The starting design was a 121-residue nanobody modelled against the uncharacterized protein YDL144C of Saccharomyces cerevisiae.

Target sequence: MSRILVIGAGGVGVITALSLWLKKESDVSLVVRSDYDRVLKHGYTIESCDYGRLEGWRPHHIYSSVEDAASAADNQGYNYIVVTTKNIIDGPVNSRVSNIIRPVLEKNKELHGPQLTTHILLVQNGIDIEKEIWAEFPREQYRYTVLSGIQLIGSTKIGSGHISQVGQDHLSCGAFDPQDAAAIQAANDFVRMYSNEGQNFVEFDPRVRYSRWKKLLYNAAINTSTALVGLDVPRCLEFGVNKKSTEIEVFHPAMREIIAIAASEGIIIEEEFITMFTEITRKKVFKPSMCVDCEKGQLMELEVILGNPIRIAKRNGVATPTLSILYNLLVLVQAKLKERKGLLKFDEKTATLVDE

Starting nanobody: EVQLVESGGGLVKPGGSLRLSCAASGFTFSSYAAAWFRQAPGKEREFVSAISSGGRTVYADSVKGRFTISRDNAKNSLYLQMNSLRAEDTAVYYCAAKYPKTYNWGEYDYWGQGTLVTVSS

Here is the predicted structure of the unmutated complex.
């Protein structure tokens, strides 16, 4: 029976833990930060389009921190670490994925040495998100694989210990290194452990990089634009000049730039997806996740969605006029959010940032 | 041994045309994405165009409508038809190939030595 640690108890993380728990093939642990005491005492209330209504639900174990999960007296080592947190690489150092998972990797190594391979599943948006893991954990010192989870789900924390899922769970899981047999096996095993016979949709993804670049068309063009202006997709499209300028002058050019960047990396994305992604939410009055995060005063996944592709574009000589404008304006929005959170201070007397 | 060998470069006047070829050997070219990059003297390498194993194409904005990438898998060859050439197209042009499942994220696996294209009056 696999021992699985799910990190992040937002809408995605809780449903991920629930799906694994319902399958009865895994020992499921969940890190529950701010809601820990509430969930310990009362459990979760979950209203799921996939799994029905549950009250008082907890996975097999809950912890208030990753450190507590790693140091638990009965911890026999985790086979999987599932990271469902937002990846804010320009945020606080303790929000870096490498720092979040380090206590578990160190404890697994202490308990088992080279005999336990730790499978790190990143259920986060963006591209090049695995590079931090490779850089921070040399493989001569650590035994691990890195897996990709692309999850399309409408699941939201609507209150302390209360989760509402209104969109069916679709998960694509694969290996970042498509030549790593252990990672491929671990991804297929996770697909099996996560699948709940017609209640959700989960599949093995043999082309993780293609899938992430393809999803980036939507994230880099639409999530970013809606976050910048605080509008849902239908409003962005209808409010444009002649009801066309948003898609013709913003969405489509941004998506074409992503396609060119991906191509400069050897990943060819079909131009038909520009139309598909423009149309998929045209009639759906809701805000994409980055827009929602911004409105909640939360930091955005700006670097993994825009910063990383722009850096690749600069390295490969790909012009990104649309993406660069979006990025630089959102850098200001992100700084505003950081200032409100006390992570950035501006000295109004000198008109300069306070260093440190 | 893997080889990519470019040919067809030369001197041409503005508004002229050239066709570049790249001959591939030592690997299963038909399974690879292929691309052209260029590098002008004193400048950084620049993406020009790419083509998938199945023939789908992508162009940099600076060349779209003027350049056409194509491939002939039976001949293990990649081509770049360059029309309406401009002075700013002067560069060494490189052929590259990538197996989409290679671990070295984002870099093309194989590169040619380049062929010089000079556009001047």
């Amino acid at each position: 029976m696999s021992r699985i640690l799910v990190i992040g108890a937002g809408g995605v993380g809780v449903i991920t833990a629930l799906s694994l728990w319902l399958k009865k093939e895994s020992d499921v642990s969940l890190v529950v930060r701010s809601d820990y005491d509430r969930v310990l005492k009362h459990g979760y209330t979950i209203e799921s389009c996939d799994y029905g209504r549950l009250e008082g639900w907890r996975p097999h174990h809950i912890y208030s921190s990753v450190e507590d999960a790693a140091s638990a007296a009965d911890n026999q080592g985790y086979n999987y670490i599932v990271v469902t947190t937002k990846n804010i690489i320009d945020g606080p150092v303790n929000s870096r994925v490498s720092n979040i998972i380090r206590p578990v990797l160190e404890k697994n190594k202490e308990l088992h040495g080279p005999q336990l391979t730790t499978h790190i599943l990143l259920v986060q948006n963006g591209i090049d998100i695995e590079k931090e893991i490779w850089a921070e954990f040399p493989r001569e010192q650590y035994r691990y694989t890195v897996l990709s989870g692309i999850q399309l789900i409408g699941s939201t924390k609507i209150g302390s210990g209360h989760i509402s899922q209104v969109g069916q769970d679709h998960l694509s899981c694969g290996a970042f290194d498509p030549q790593d047999a252990a990672a491929i096996q671990a991804a297929n095993d996770f697909v099996r452990m996560y699948s709940n016979e017609g209640q959700n949709f989960v599949e093995f993804d043999p082309r993780v990089r293609y899938s992430r670049w393809k999803k980036l068309l939507y994230n880099a063009a639409i999530n970013t634009s809606t976050a910048l202006v605080g509008l849902d997709v239908p409003r962005c499209l209808e409010f444009g000049v002649n009801k066309k300028s948003t898609e013709i002058e913003v969405f489509h050019p941004a998506m074409r730039e992503i396609i060119a960047i991906a191509a400069s990396e050897g990943i060819i994305i079909e131009e038909e997806f520009i139309t598909m992604f423009t149309e998929i939410t045209r009639k759906k009055v809701f805000k994409p996740s980055m827009c929602v995060d911004c409105e909640k005063g939360q930091l955005m996944e700006l670097e993994v969605i825009l910063g990383n592709p722009i850096r690749i574009a600069k390295r490969n000589g790909v012009a990104t006029p649309t993406l660069s404008i979006l990025y630089n304006l959102l850098v200001l929005v992100q700084a505003k959010l950081k200032e409100r959170k006390g992570l950035l201070k501006f000295d109004e007397k000198t008109a300069t940032l306070v260093d440190e | 041994e893997v080889q990519l060998v470019e040919s067809g470069g030369g001197l041409v006047k503005p508004g002229g045309s050239l066709r570049l070829s790249c001959a591939a050997s030592g690997f299963t070219f038909s399974s690879y994405a292929a691309a052209w990059f260029r590098q002008a003297p004193g400048k950084e390498r620049e993406f020009v165009s790419a083509i998938s194993s199945g023939g789908r194409t992508v162009y940099a904005d600076s060349v779209k409508g003027r350049f056409t990438i194509s491939r002939d898998n039976a001949k293990n060859s990649l081509y770049l038809q360059m029309n309406s050439l401009r002075a700013e197209d002067t560069a060494v042009y490189y052929c590259a190939a990538k197996y989409p499942k290679t671990y070295n994220w984002g870099e093309y696996d194989y590169w040619g030595q380049g062929t010089l294209v000079t556009v001047s009056s």

All structures and binding outcomes were computed, and none was measured. Residues are numbered sequentially along each chain, not by an antibody scheme.

The nanobody sat mainly across target residues 259–272. Its framework residues Phe37 and Phe47 lay against target Ser264, and Phe47 also made a backbone hydrogen bond with target Asn316. In CDR2, Val58 covered target Ile259, Ala260 and Ala263, while Arg56 formed salt bridges with target Glu270 and Glu272. In CDR3, Tyr108 rested on target residues 264–266, and Tyr103 reached target Trp134 and Asp177.

The first candidate, K101W/Y103V, appeared highly detrimental to predicted binding. Binder Lys101 had only grazed target Pro178 and Gln179, whereas Tyr103 had packed firmly. Losing that ring was a plausible cause, but the variant could not be placed reliably and neither substitution was tested alone.

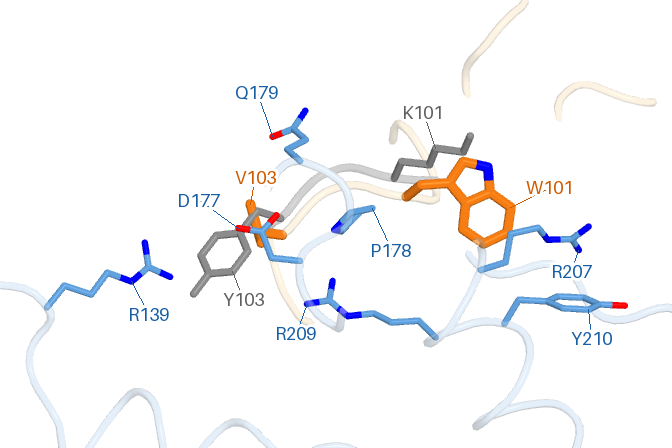
K101W/Y103V near target Asp177, Pro178 and Gln179, with old side chains gray, new ones orange and target residues blue. In every panel, a dashed line is a polar contact in that particular model; some don't hold up in repeat predictions, and the text doesn't count them.

With K101Y/E107Q, predicted binding went down relative to the starting design. Binder Lys101 had been peripheral and Glu107 had lacked a stable contact. The variant had no dependable pose, so contacts could not explain the loss.

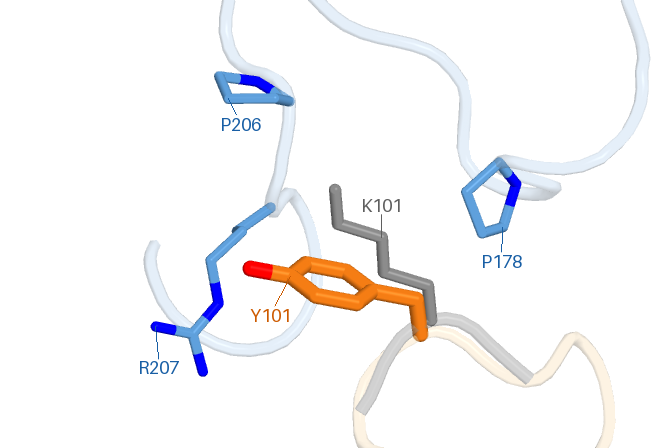
K101Y beside target Pro178, Pro206 and Arg207.

The K101R/E107Q candidate was expected to bind about as well as the starting design, which was retained. Binder Arg101 kept the positive charge and skimmed target Pro178, Pro206 and Arg207, while Gln107 brushed target Glu265 and Arg315. Since the previous candidate also carried E107Q, position 101 seemed to tolerate a flexible cation better than a ring.

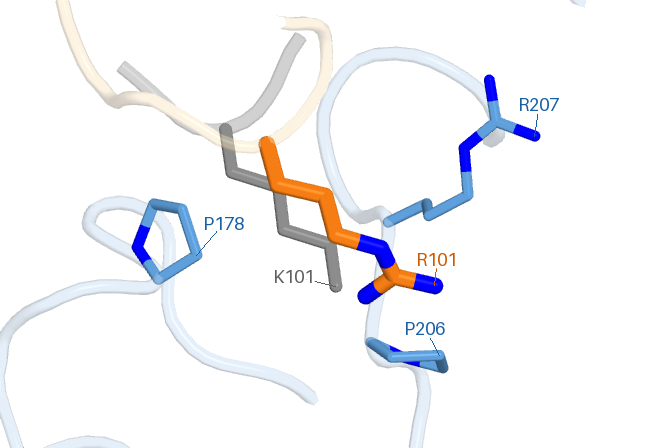
K101R beside target Pro178, Pro206 and Arg207.

Predicted affinity after N104D/E107Q was reduced from that of the starting design. Binder Asn104 had made no lasting contact; Asp104 formed a backbone hydrogen bond with target Arg209 and met target Ile267, while Gln107 stayed free. These added contacts did not account for the decline.

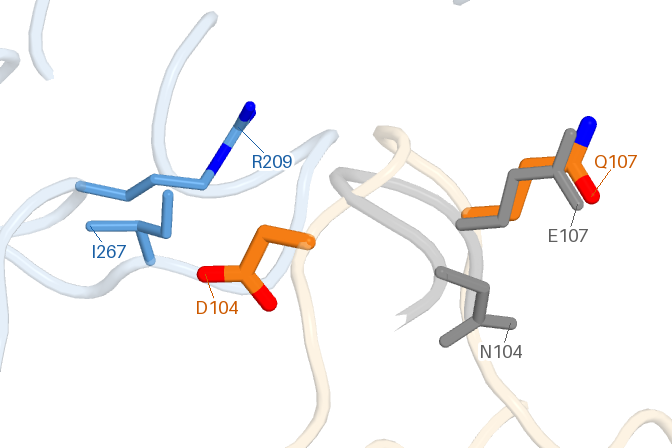
N104D/E107Q near target Arg209 and Ile267, with the old binder superposed on the new pose.

In the W105H/E107Q candidate, the modelled association was far stronger than in the starting design. Binder Trp105 had loosely touched target Glu130, Trp134, Arg209 and Glu265, whereas His105 settled against target Lys131 and Trp134. Binder Gln107 only grazed target Glu265. The smaller ring may have fitted this helix better, and removing a negative charge near Glu265 may have helped. Both substitutions were carried forward.

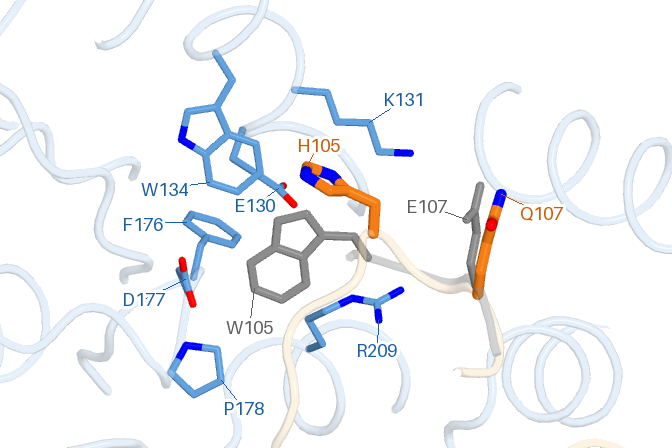
W105H/E107Q among target Glu130, Lys131, Trp134 and Arg209.

A33D appeared strongly detrimental to computed binding against the new best design so far. Binder residue 33, in CDR1, made only glancing contact with target Gly266 and Ile268 before and after. A carboxylate was probably costly beside this nonpolar patch. Binder Arg56 also switched its salt bridge from target Glu272 to Glu270.

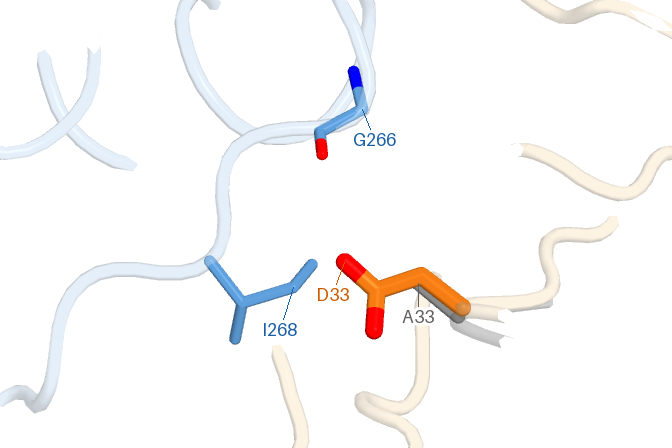
A33D beside target Gly266 and Ile268.

With S31D/H105R, predicted binding went up slightly, making this the best design so far. Binder residue 31 had no consistent contact in either form, and Arg105 merely brushed target Lys131, giving up the histidine's packing. The contacts did not explain the gain, and neither substitution could be credited alone.

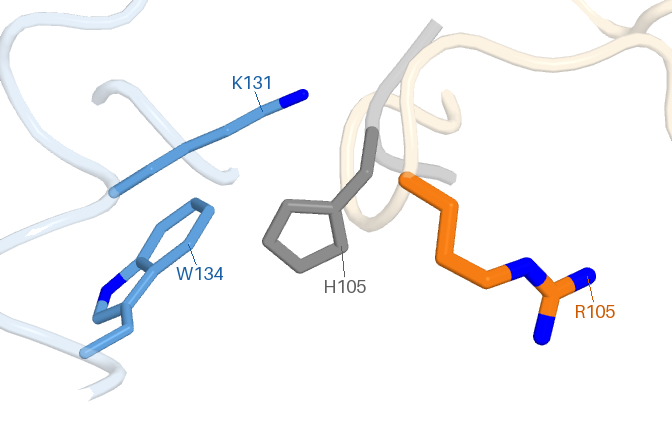
H105R near target Lys131 and Trp134.

The G106K candidate was expected to bind far more weakly than the best design so far. Binder Gly106 had lightly touched target Arg209, Glu265 and Arg315, but Lys106 found no stable partner, and binder Phe37 came away from target Ser264. A positive charge near two target arginines may have displaced the nanobody.

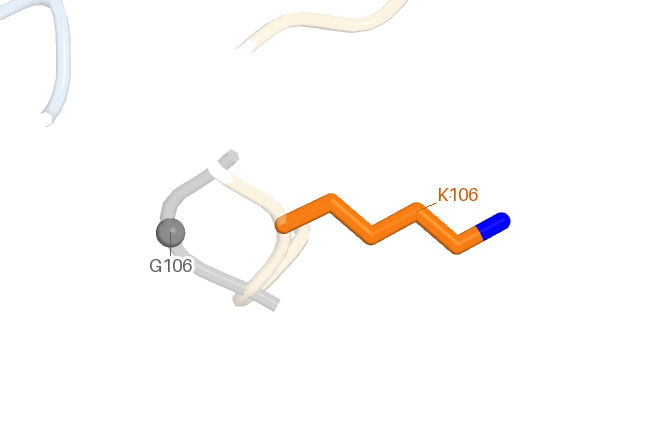
G106K with the old binder superposed on the new pose and no target residue close enough to draw.

Predicted affinity after Y108W was essentially unchanged, and tyrosine was kept. Both binder rings lay on target Ser264, Glu265 and Gly266, although hydrogen bonding moved from the target backbone at Ala263 and Gly266 to that at Ser264. This surface seemed to accept either aromatic hydrogen-bond donor.

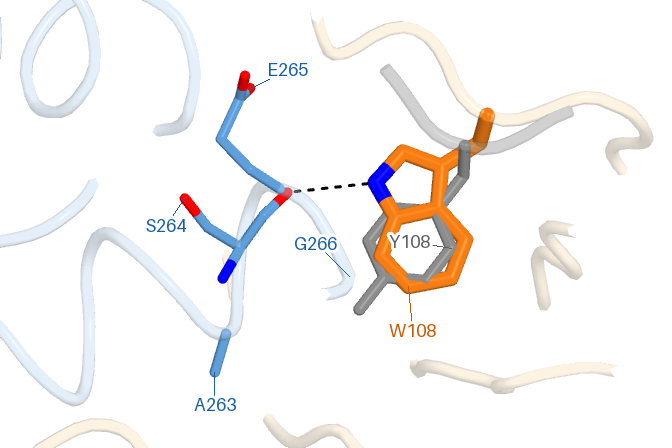
Y108W against target Ala263, Ser264, Glu265 and Gly266.

In the G106Y candidate, the modelled association was slightly stronger than in the best design so far. Where glycine had made only marginal contacts, binder Tyr106 packed against target Glu130, Lys131, Trp134 and Arg209 and hydrogen-bonded to Glu130. A neutral ring with a polar tip plausibly suited this mixed aromatic and charged patch. Binder Lys64 also gained a salt bridge with target Glu271, and G106Y was carried forward.

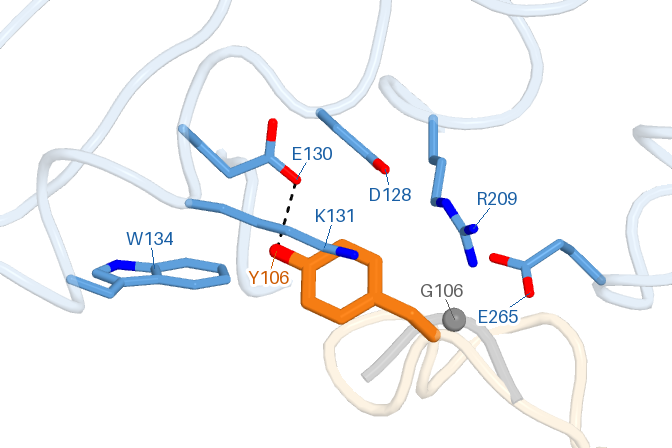
G106Y among target Glu130, Lys131, Trp134 and Arg209.

R105W/Y106H appeared highly detrimental to predicted binding relative to that design. Binder Arg105 had by then only grazed target Arg209, and Trp105 gained packing against target Trp134. However, binder His106 kept none of the tyrosine's contacts, and the Lys64 salt bridge disappeared. These losses probably outweighed the gain, although the two substitutions were not separated.

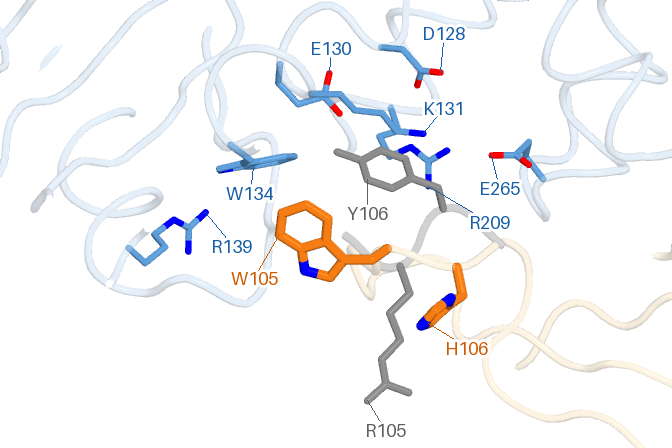
R105W/Y106H near target Glu130, Lys131, Trp134 and Arg209.

With R105Y, predicted binding fell far below that of the best design so far. Unlike the loosely held arginine, binder Tyr105 lay against target Glu130, Lys131 and Trp134, hydrogen-bonding to Glu130 and Trp134. Meanwhile, binder Tyr106 lost its hold on target Glu130, and binder Lys64 lost its salt bridge. The neighbouring tyrosines may have competed for one site.

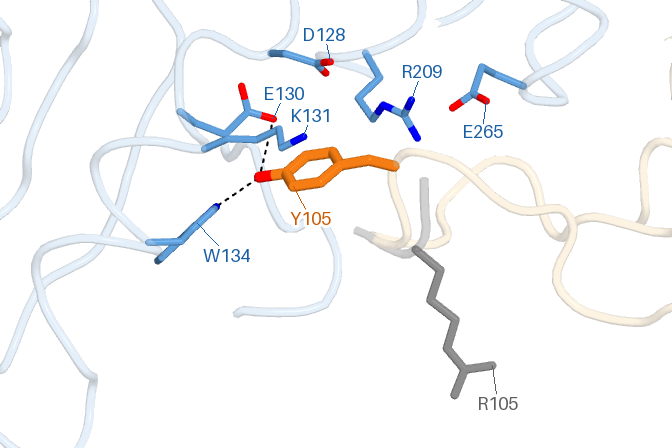
R105Y near target Glu130, Lys131 and Trp134, with the old binder superposed on the new pose.

The N104L candidate was expected to bind much more weakly than the best design so far. Both side chains rested on target Asp177, but leucine offered that carboxylate no polar partner, a possible reason for the drop. Binder Lys64 and Lys98 also parted from target Glu271 and Glu265, respectively.

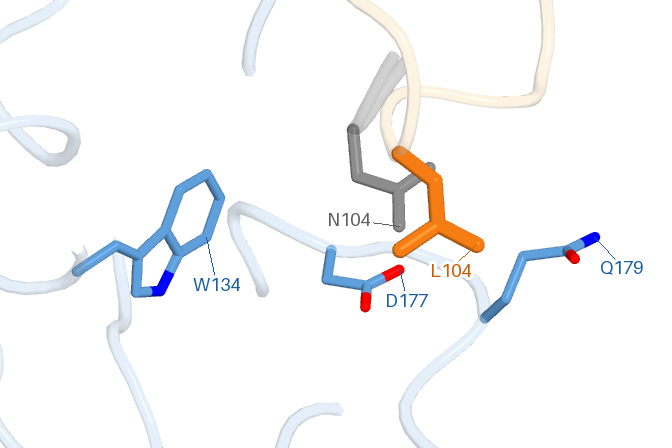
N104L near target Trp134, Asp177 and Gln179.

Predicted affinity after A33V/R105W was reduced relative to the best design so far. Binder Val33 pressed against target Gly266 and Ile268, where alanine had only brushed Gly266, while Trp105 lacked even the arginine's light contact. Binder Tyr106 no longer packed against target Glu130, and the Lys64 salt bridge was lost. Added bulk at either position could have disturbed the fit.

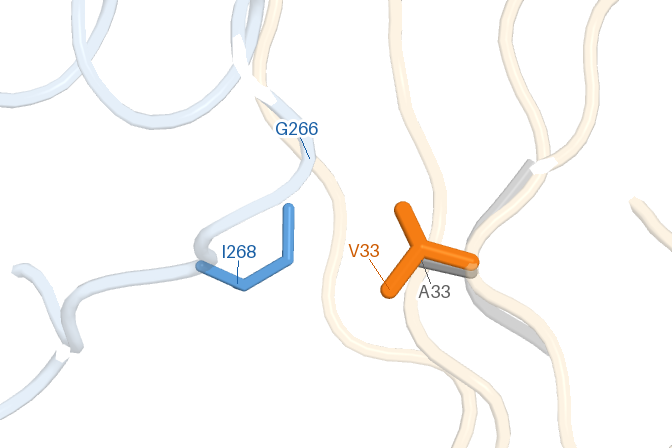
A33V beside target Gly266 and Ile268.

The best design overall was the G106Y candidate, carrying S31D/W105R/G106Y/E107Q relative to the start. Its interface was modelled with confidence, and it was predicted to bind far better than the starting nanobody.

Final sequence: EVQLVESGGGLVKPGGSLRLSCAASGFTFSDYAAAWFRQAPGKEREFVSAISSGGRTVYADSVKGRFTISRDNAKNSLYLQMNSLRAEDTAVYYCAAKYPKTYNRYQYDYWGQGTLVTVSS

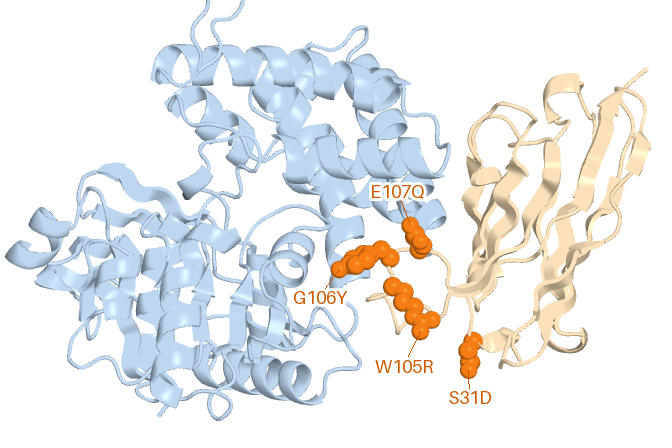
The final complex, with the target pale blue, the binder pale orange and side chains that differ from the start as orange spheres.

The predictions favored a binder that covered target residues 264–266 with an aromatic hydrogen-bond donor at position 108, either tyrosine or tryptophan, and reached the target's Glu130–Trp134 helix with tyrosine at 106. Binder Phe37, Phe47 and Val58 supplied nonpolar packing, and Arg56 and Lys64 paired with target Glu272 and Glu271, although none of these binder positions was varied. Elsewhere in the binder, the predictions favored alanine at 33, lysine or arginine at 101 and asparagine at 104. Histidine or arginine at 105 accompanied the gains, alongside glutamine at 107.

They disfavored aspartate at binder position 33, leucine at 104 and lysine at 106. Candidates with a ring at 101, or a large ring at 105 once Tyr106 was in place, also fared worse, though most carried a second substitution. New contacts alone did not ensure better predicted binding, particularly when established ones were lost.